The target was the bacterial small ribosomal subunit protein uS9: MADTTRGEYYYGMGRRKTAVARVRLFPSGDGSITINGKTAQNYFGQRDTHLAAVAAPLRALDLNNTSYTLTVRVVGGGASGQAGAIRHGLARALVRLNPDFKLALRKAGYLTRDPRMKERKKPGLKRARKAPQYTKR

The starting design was a helical minibinder of 86 residues: SEEENRRTIQQLADAVARLTRAYDALDAAARGEATEEQLEEASPETVARLERRILELAEQAKEEPARIFREMLRDFQRDYRERRAQ

In silico complex, binder last:
């Protein structure tokens, strides 16, 4: 099957800084990952950090991608931001495929746009009127 | 300029992110599972406004980013129609 736009797929939109990615996950595929018409290796110049980031959600779920095909459109940012955006989008597509993946992907930090924000409480939102204190914005 | 294109791409990314939430809210509302926050975003007028905004911004971007965002928009519309048809 050469046409990756056929068959059932699950999509996810990802974002990191100024990069945005739309990921399509085809469960009945050939294991390929295509980014803007190039293989992932060609797109990122075989840099292991970026290649590992793109596939991280699959590894976190112990899914070997022998049958899944990914097609990605990504724009904006630099290579690091784009790799993060793709990871985010893939995580969201996986949740669409199987909602049971959501907890594990959230704990791994792949469902938040900025991982540094995943442990932040929202204290400023609550403290203006409903807590013993005022806001901490 | 490159700075202006970067700002346009950032605005496009914001609009696409909001469009994603709006479509997700419409889908959740159709299933009776929308949160109160999602109900505020679950409006066909909101989707239409965001789609128009994306097309307007894409005309300001460089050719390749603009093409990619237009393709993303077509994919959104096709995906939503397929879910609604079934």
């Amino acid at each position: 099957m050469a046409d990756t736009t056929r068959g059932e797929y699950y999509y996810g939109m990802g974002r990191r800084k100024t990069a945005v990615a739309r990921v399509r996950l085809f469960p009945s595929g050939d294991g390929s990952i295509t980014i803007n018409g190039k293989t992932a290796q060609n797109y990122f110049g075989q840099r292991d950090t970026h290649l590992a980031a793109v596939a991280a959600p699959l590894r976190a779920l112990d899914l070997n991608n022998t049958s899944y095909t990914l097609t990605v459109r990504v724009v904006g940012g630099g290579a690091s931001g784009q790799a993060g955006a793709i990871r985010h989008g893939l995580a969201r597509a996986l949740v669409r495929l199987n909602p049971d993946f959501k907890l594990a992907l959230r704990k791994a930090g792949y469902l938040t746009r900025d991982p540094r924000m995943k442990e932040r409480k929202k204290p400023g939102l609550k403290r203006a009127r409903k807590a013993p204190q005022y806001t901490k914005r | 300029s490159e700075e202006e294109n970067r700002r346009t791409i950032q605005q496009l990314a914001d609009a696409v992110a909001r469009l994603t939430r709006a479509y997700d809210a419409l889908d959740a509302a159709a299933r009776g599972e929308a949160t109160e926050e999602q109900l505020e975003e679950a409006s066909p007028e909101t989707v239409a406004r965001l789609e128009r905004r994306i097309l307007e911004l894409a005309e300001q971007a460089k050719e390749e980013p603009a093409r990619i965002f237009r393709e993303m928009l077509r994919d959104f519309q096709r995906d939503y129609r397929e879910r609604r048809a079934q």

The site lay mainly on the target's β-strands, where Y11, M13, V20 and V75 offered aromatic and nonpolar surface among the basic side chains of R15, R22, R24 and R73. Loop residues Y9 and T18 and the helical R96 extended it. All structures and binding outcomes here were predictions from computer-built interfaces, not measurements. Each trial altered the incumbent, the best binder design up to that point.

## Trial 1: R78W

R78W put tryptophan in helix 4 of the starting design, which had no reliably modelled binding mode and so no assignable contacts. The variant ranked lower. It too lacked a dependable pose, leaving the cause unknown.

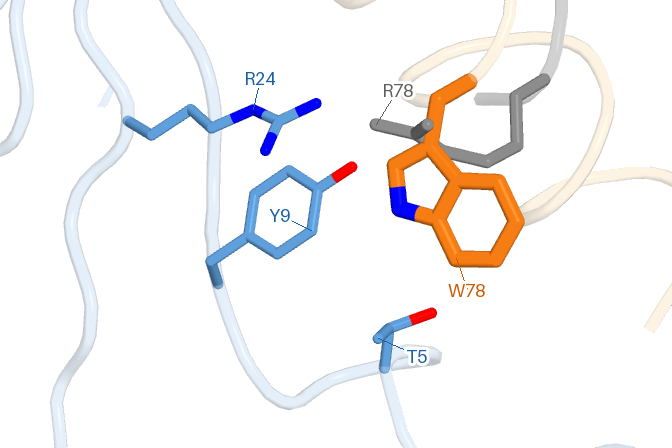
R78W with target T5, Y9 and R24, the old side chain in gray, the new in orange and target residues in blue. The close-ups each come from a single predicted structure, whose polar contacts are dashed; only those that persist from model to model count as bonds in the text.

## Trial 2: D24E/F76Y

D24E/F76Y lengthened an acid in helix 1 and added a hydroxyl to a ring in helix 4. The pair was predicted to be neutral and was not kept. The binder's placement stayed uncertain.

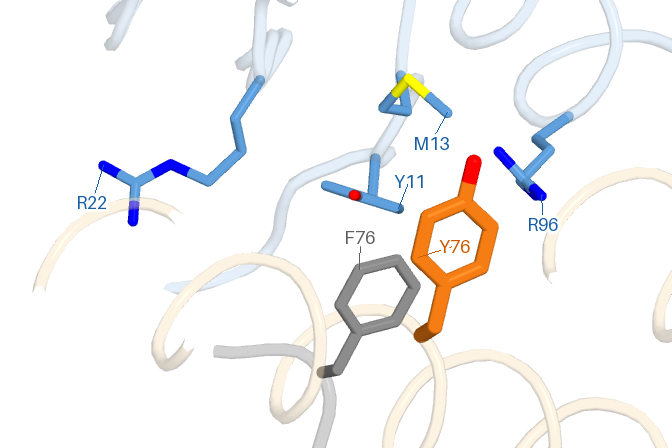
F76Y with target Y11, M13, R22 and R96.

## Trial 3: I68E

I68E exchanged a nonpolar side chain in helix 4 for an acid. The calculation disfavored it, with no trustworthy complex to show why.

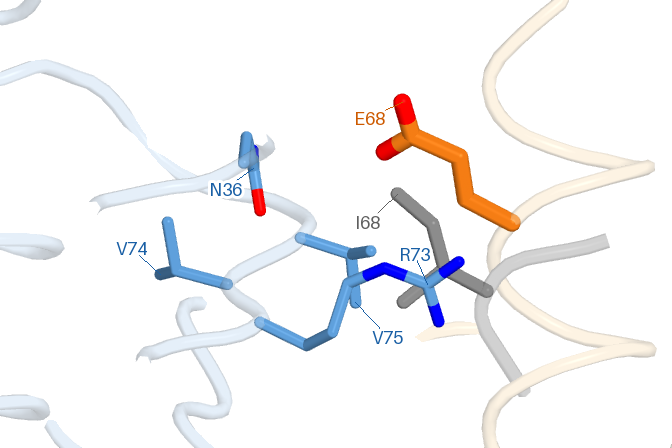
I68E with target N36, R73, V74 and V75.

## Trial 4: E71K

E71K reversed a charge in helix 4 and was predicted to be harmful. Contacts remained undefined, though added positive charge may have suited an arginine-rich site poorly.

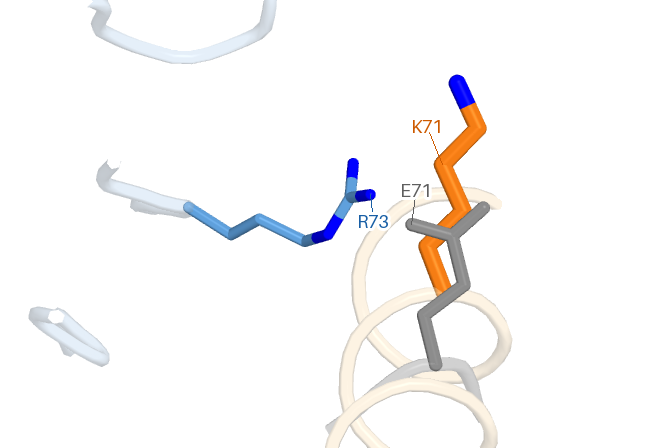
E71K with target R73.

## Trial 5: T20N

T20N replaced a helix 1 threonine, whose partners were unknown, with asparagine. It was favored by the calculation and became the incumbent. A credible complex now appeared, in which N20 lay against target M13 and hydrogen-bonded to target R22. The amide's greater reach probably helped locate the helix.

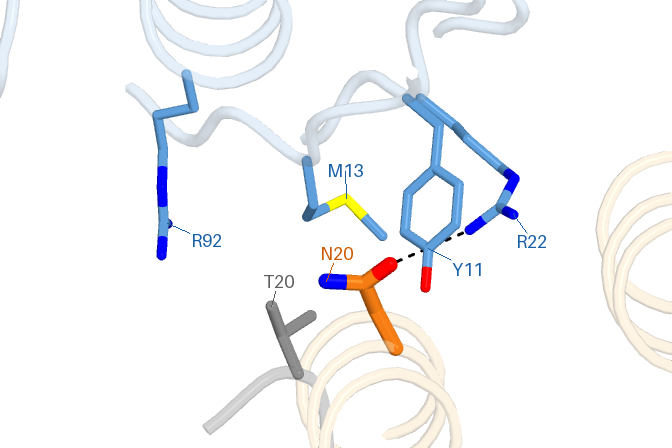
T20N with target Y11, M13, R22 and R92.

## Trial 6: F76M

F76M replaced a helix 4 ring that rested on target R22. The variant ranked higher and was carried forward. Methionine kept that contact, although binder A17 drew away from target R15. An aliphatic chain may have fitted beside R22 more easily than a bulky ring.

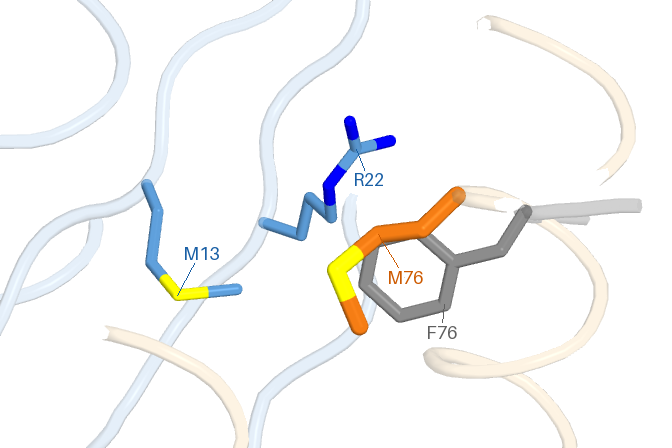
F76M with target M13 and R22.

## Trial 7: D79E

D79E lengthened a helix 4 aspartate that hydrogen-bonded to target Y9, contacted both Y9 and Y11, and formed salt bridges with R22 and R24. The change was predicted to be deleterious. Glutamate retained the bridges but lost the hydrogen bond and the Y11 contact, while binder M72 parted from target A21 and V74. Length apparently mattered as well as charge.

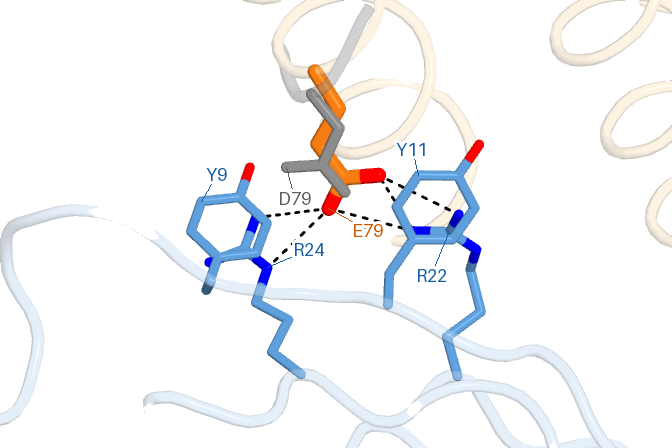
D79E with target Y9, Y11, R22 and R24.

## Trial 8: R83M

R83M removed a helix 4 arginine that leaned on target Y11, close to the positive charge of target R96. The calculation disfavored the change. Methionine still met Y11 and removed the potential repulsion, so the contacts did not explain the result.

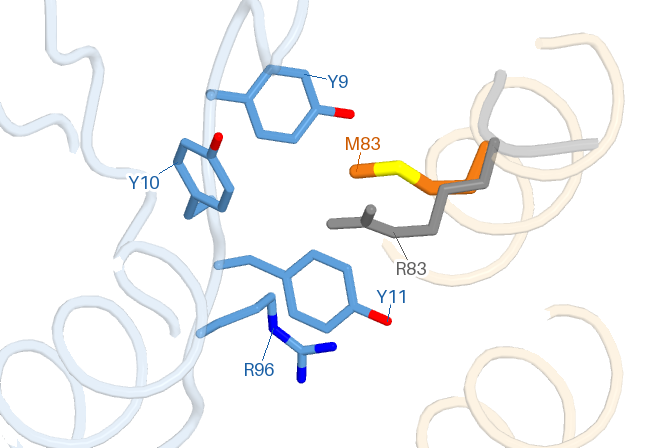
R83M with target Y9, Y10, Y11 and R96.

## Trial 9: D14W

D14W replaced a helix 1 acid paired with target R15. It was predicted to be harmless, and the incumbent stood. Tryptophan reached target M117 instead, perhaps trading the salt bridge for packing of similar value.

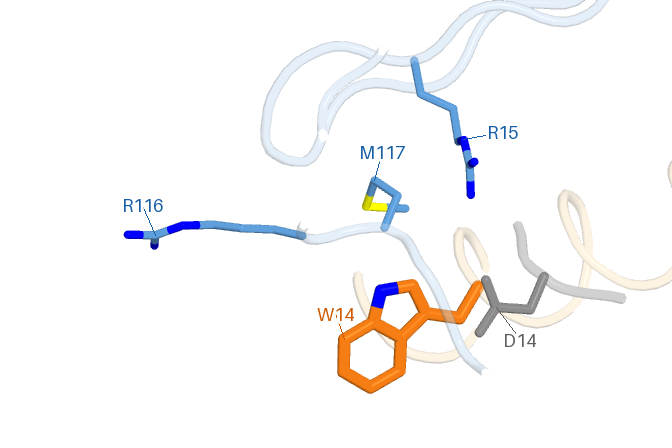
D14W with target R15, R116 and M117.

## Trial 10: R78E

R78E reversed a positive charge in helix 4 that sat near target R24. Predicted to be beneficial, it joined the incumbent. Glutamate formed a salt bridge with R24, and turning repulsion into attraction was the likely reason for the gain.

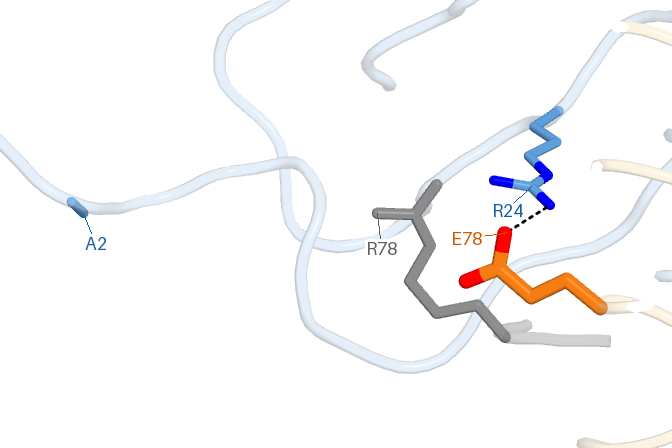
R78E with target A2 and R24.

## Trial 11: D24E

D24E, now alone, extended an aspartate that hydrogen-bonded to target Y11 and paired with target R96. The variant ranked lower. The salt bridge survived and binder M76 gained contact with target M13, but the hydrogen bond disappeared. The shorter acid seemed better placed to serve both partners. In trial 2, the second change or the unsettled pose may have hidden this cost.

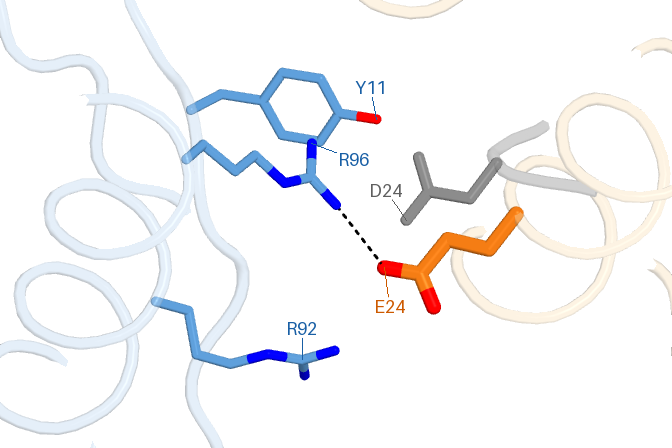
D24E with target Y11, R92 and R96.

## Trial 12: N20L/E37F

N20L/E37F made two positions hydrophobic: N20, which engaged target M13 and R22, and E37 in helix 2, which had no lasting target contact. The pair was strongly disfavored, and the binder could no longer be placed reliably. Leucine's inability to hydrogen-bond to R22 was a plausible cause, but neither change was tested alone.

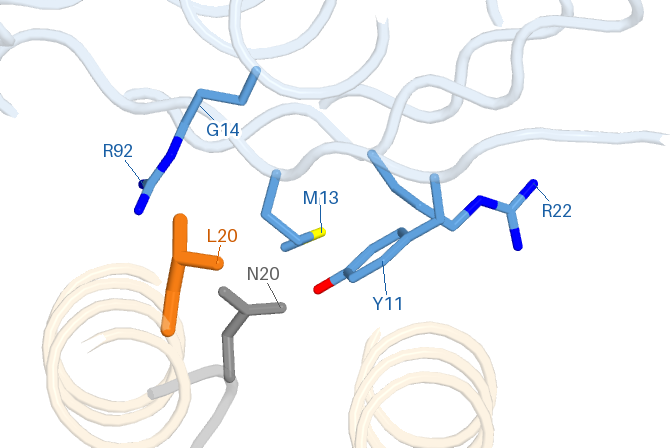
N20L with target Y11, M13, G14, R22 and R92.

## Trial 13: Q10N

Q10N shortened a helix 1 amide lying against target T18. The ranking was essentially unchanged, and glutamine was retained. Asparagine still reached T18, which may explain the tolerance, although binder M72 lost contact with target V75.

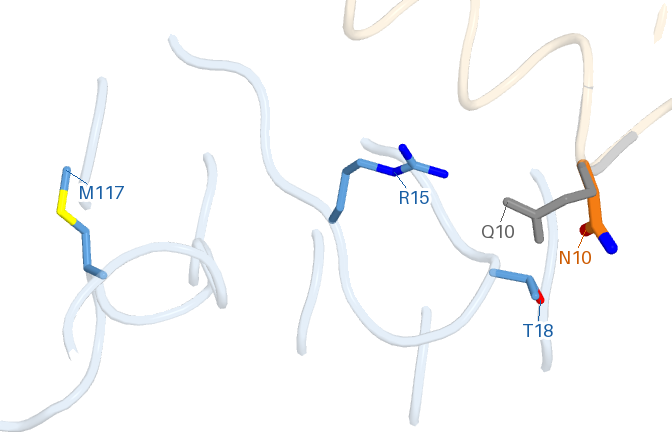
Q10N with target R15, T18 and M117.

## Trial 14: A17L/M76I

A17L/M76I enlarged a helix 1 alanine that only grazed target M13 and R15, and replaced the methionine on target R22. The calculation favored the pair, and both were kept. L17 nestled against target M13, R15 and V20, I76 maintained the R22 contact, and binder E82 now met target Y9. Fuller packing by leucine could account for the gain, though the two contributions were not separated.

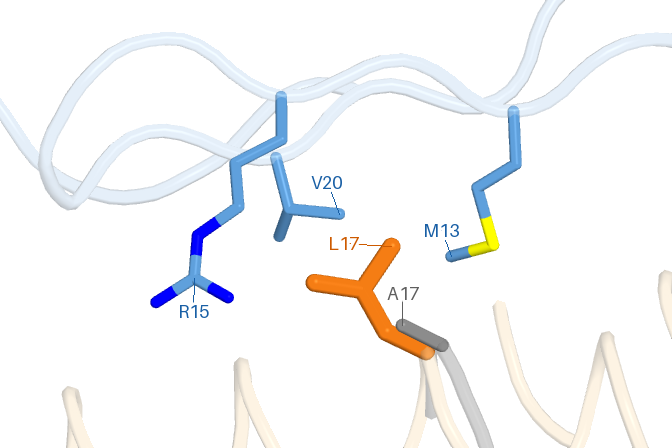
A17L with target M13, R15 and V20.

## Trial 15: D24I

D24I substituted a branched hydrocarbon for the acid linking target Y11 and R96. The predicted effect was harmful. Isoleucine made only glancing contact with either, and binder R83 also came off Y11. As with glutamate, the result suggested that aspartate's two polar interactions were worth preserving.

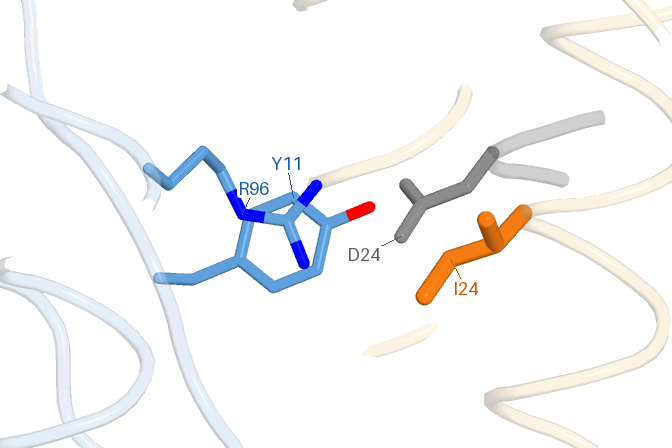
D24I with target Y11 and R96.

## Trial 16: D75N

D75N neutralized a helix 4 aspartate that lay against target R24 and R73 and formed salt bridges with both. The variant ranked far lower and had no well-defined binding mode. Since asparagine is nearly the same size, the lost charge was the probable cause.

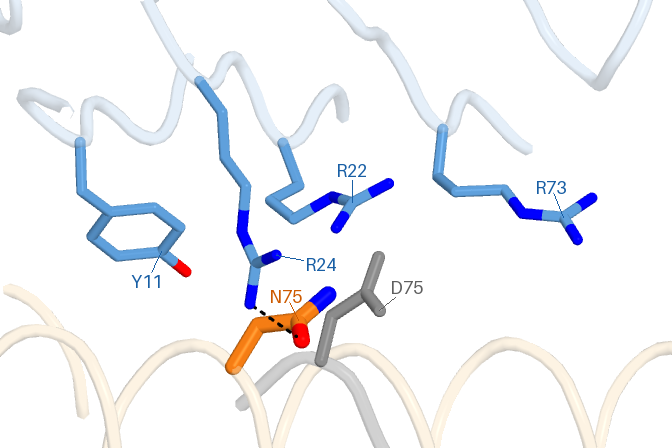
D75N with target Y11, R22, R24 and R73.

## Trial 17: A25G

A25G removed a helix 1 methyl group with no persistent target contact. The change was predicted to be neutral and was not adopted. Glycine also stayed clear of the target, while binder D24 and F69 gained packing against target Y11 and V20, respectively. These gains may have offset glycine's poor helix propensity.

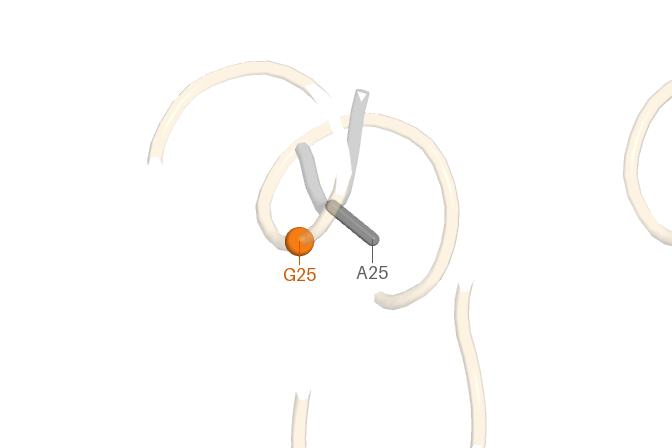
A25G, with no target residue near enough to be drawn.

## The final design and its site

The best design was that of trial 14, carrying A17L/T20N/F76I/R78E. It ranked far higher than the start and had a confidently predicted interface.

Its sequence was: SEEENRRTIQQLADAVLRLNRAYDALDAAARGEATEEQLEEASPETVARLERRILELAEQAKEEPARIFREMLRDIQEDYRERRAQ

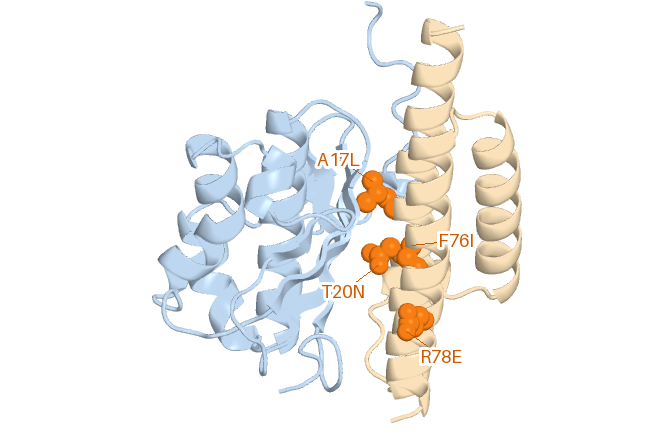
The final complex, with the target pale blue, the binder pale orange and side chains that differ from the start as orange spheres.

The predictions favored a binder that met the target's arginines with acids from helices 1 and 4. Binder D75 bridged target R24 and R73, and neutralizing it was especially costly. Binder D79 engaged target R22 and R24, while binder E71, E78 and D24 paired with target R73, R24 and R96, respectively. At binder positions 24 and 79, aspartate was preferred to glutamate, probably because it also hydrogen-bonded to a tyrosine. Position 20 favored asparagine, whose amide reached target R22.

Nonpolar packing completed the modelled interface. Binder V16, L17 and M72 covered target M13 and V20, and binder I68 and F69 met target V75. Binder position 76 did best with an aliphatic chain against target R22, whereas positions 10, 14 and 25 tolerated the changes tried.

The calculations argued against neutralizing binder D24 or D75, lengthening D24 or D79, placing positive charge at 71 or 78, or putting an acid at 68. Nor did they reward hydrophobicity in general: tryptophan at 78, methionine at 83 and N20L/E37F all ranked lower. They favored nonpolar side chains over the target's nonpolar patches, with polar groups of suitable length and charge facing its arginines and tyrosines.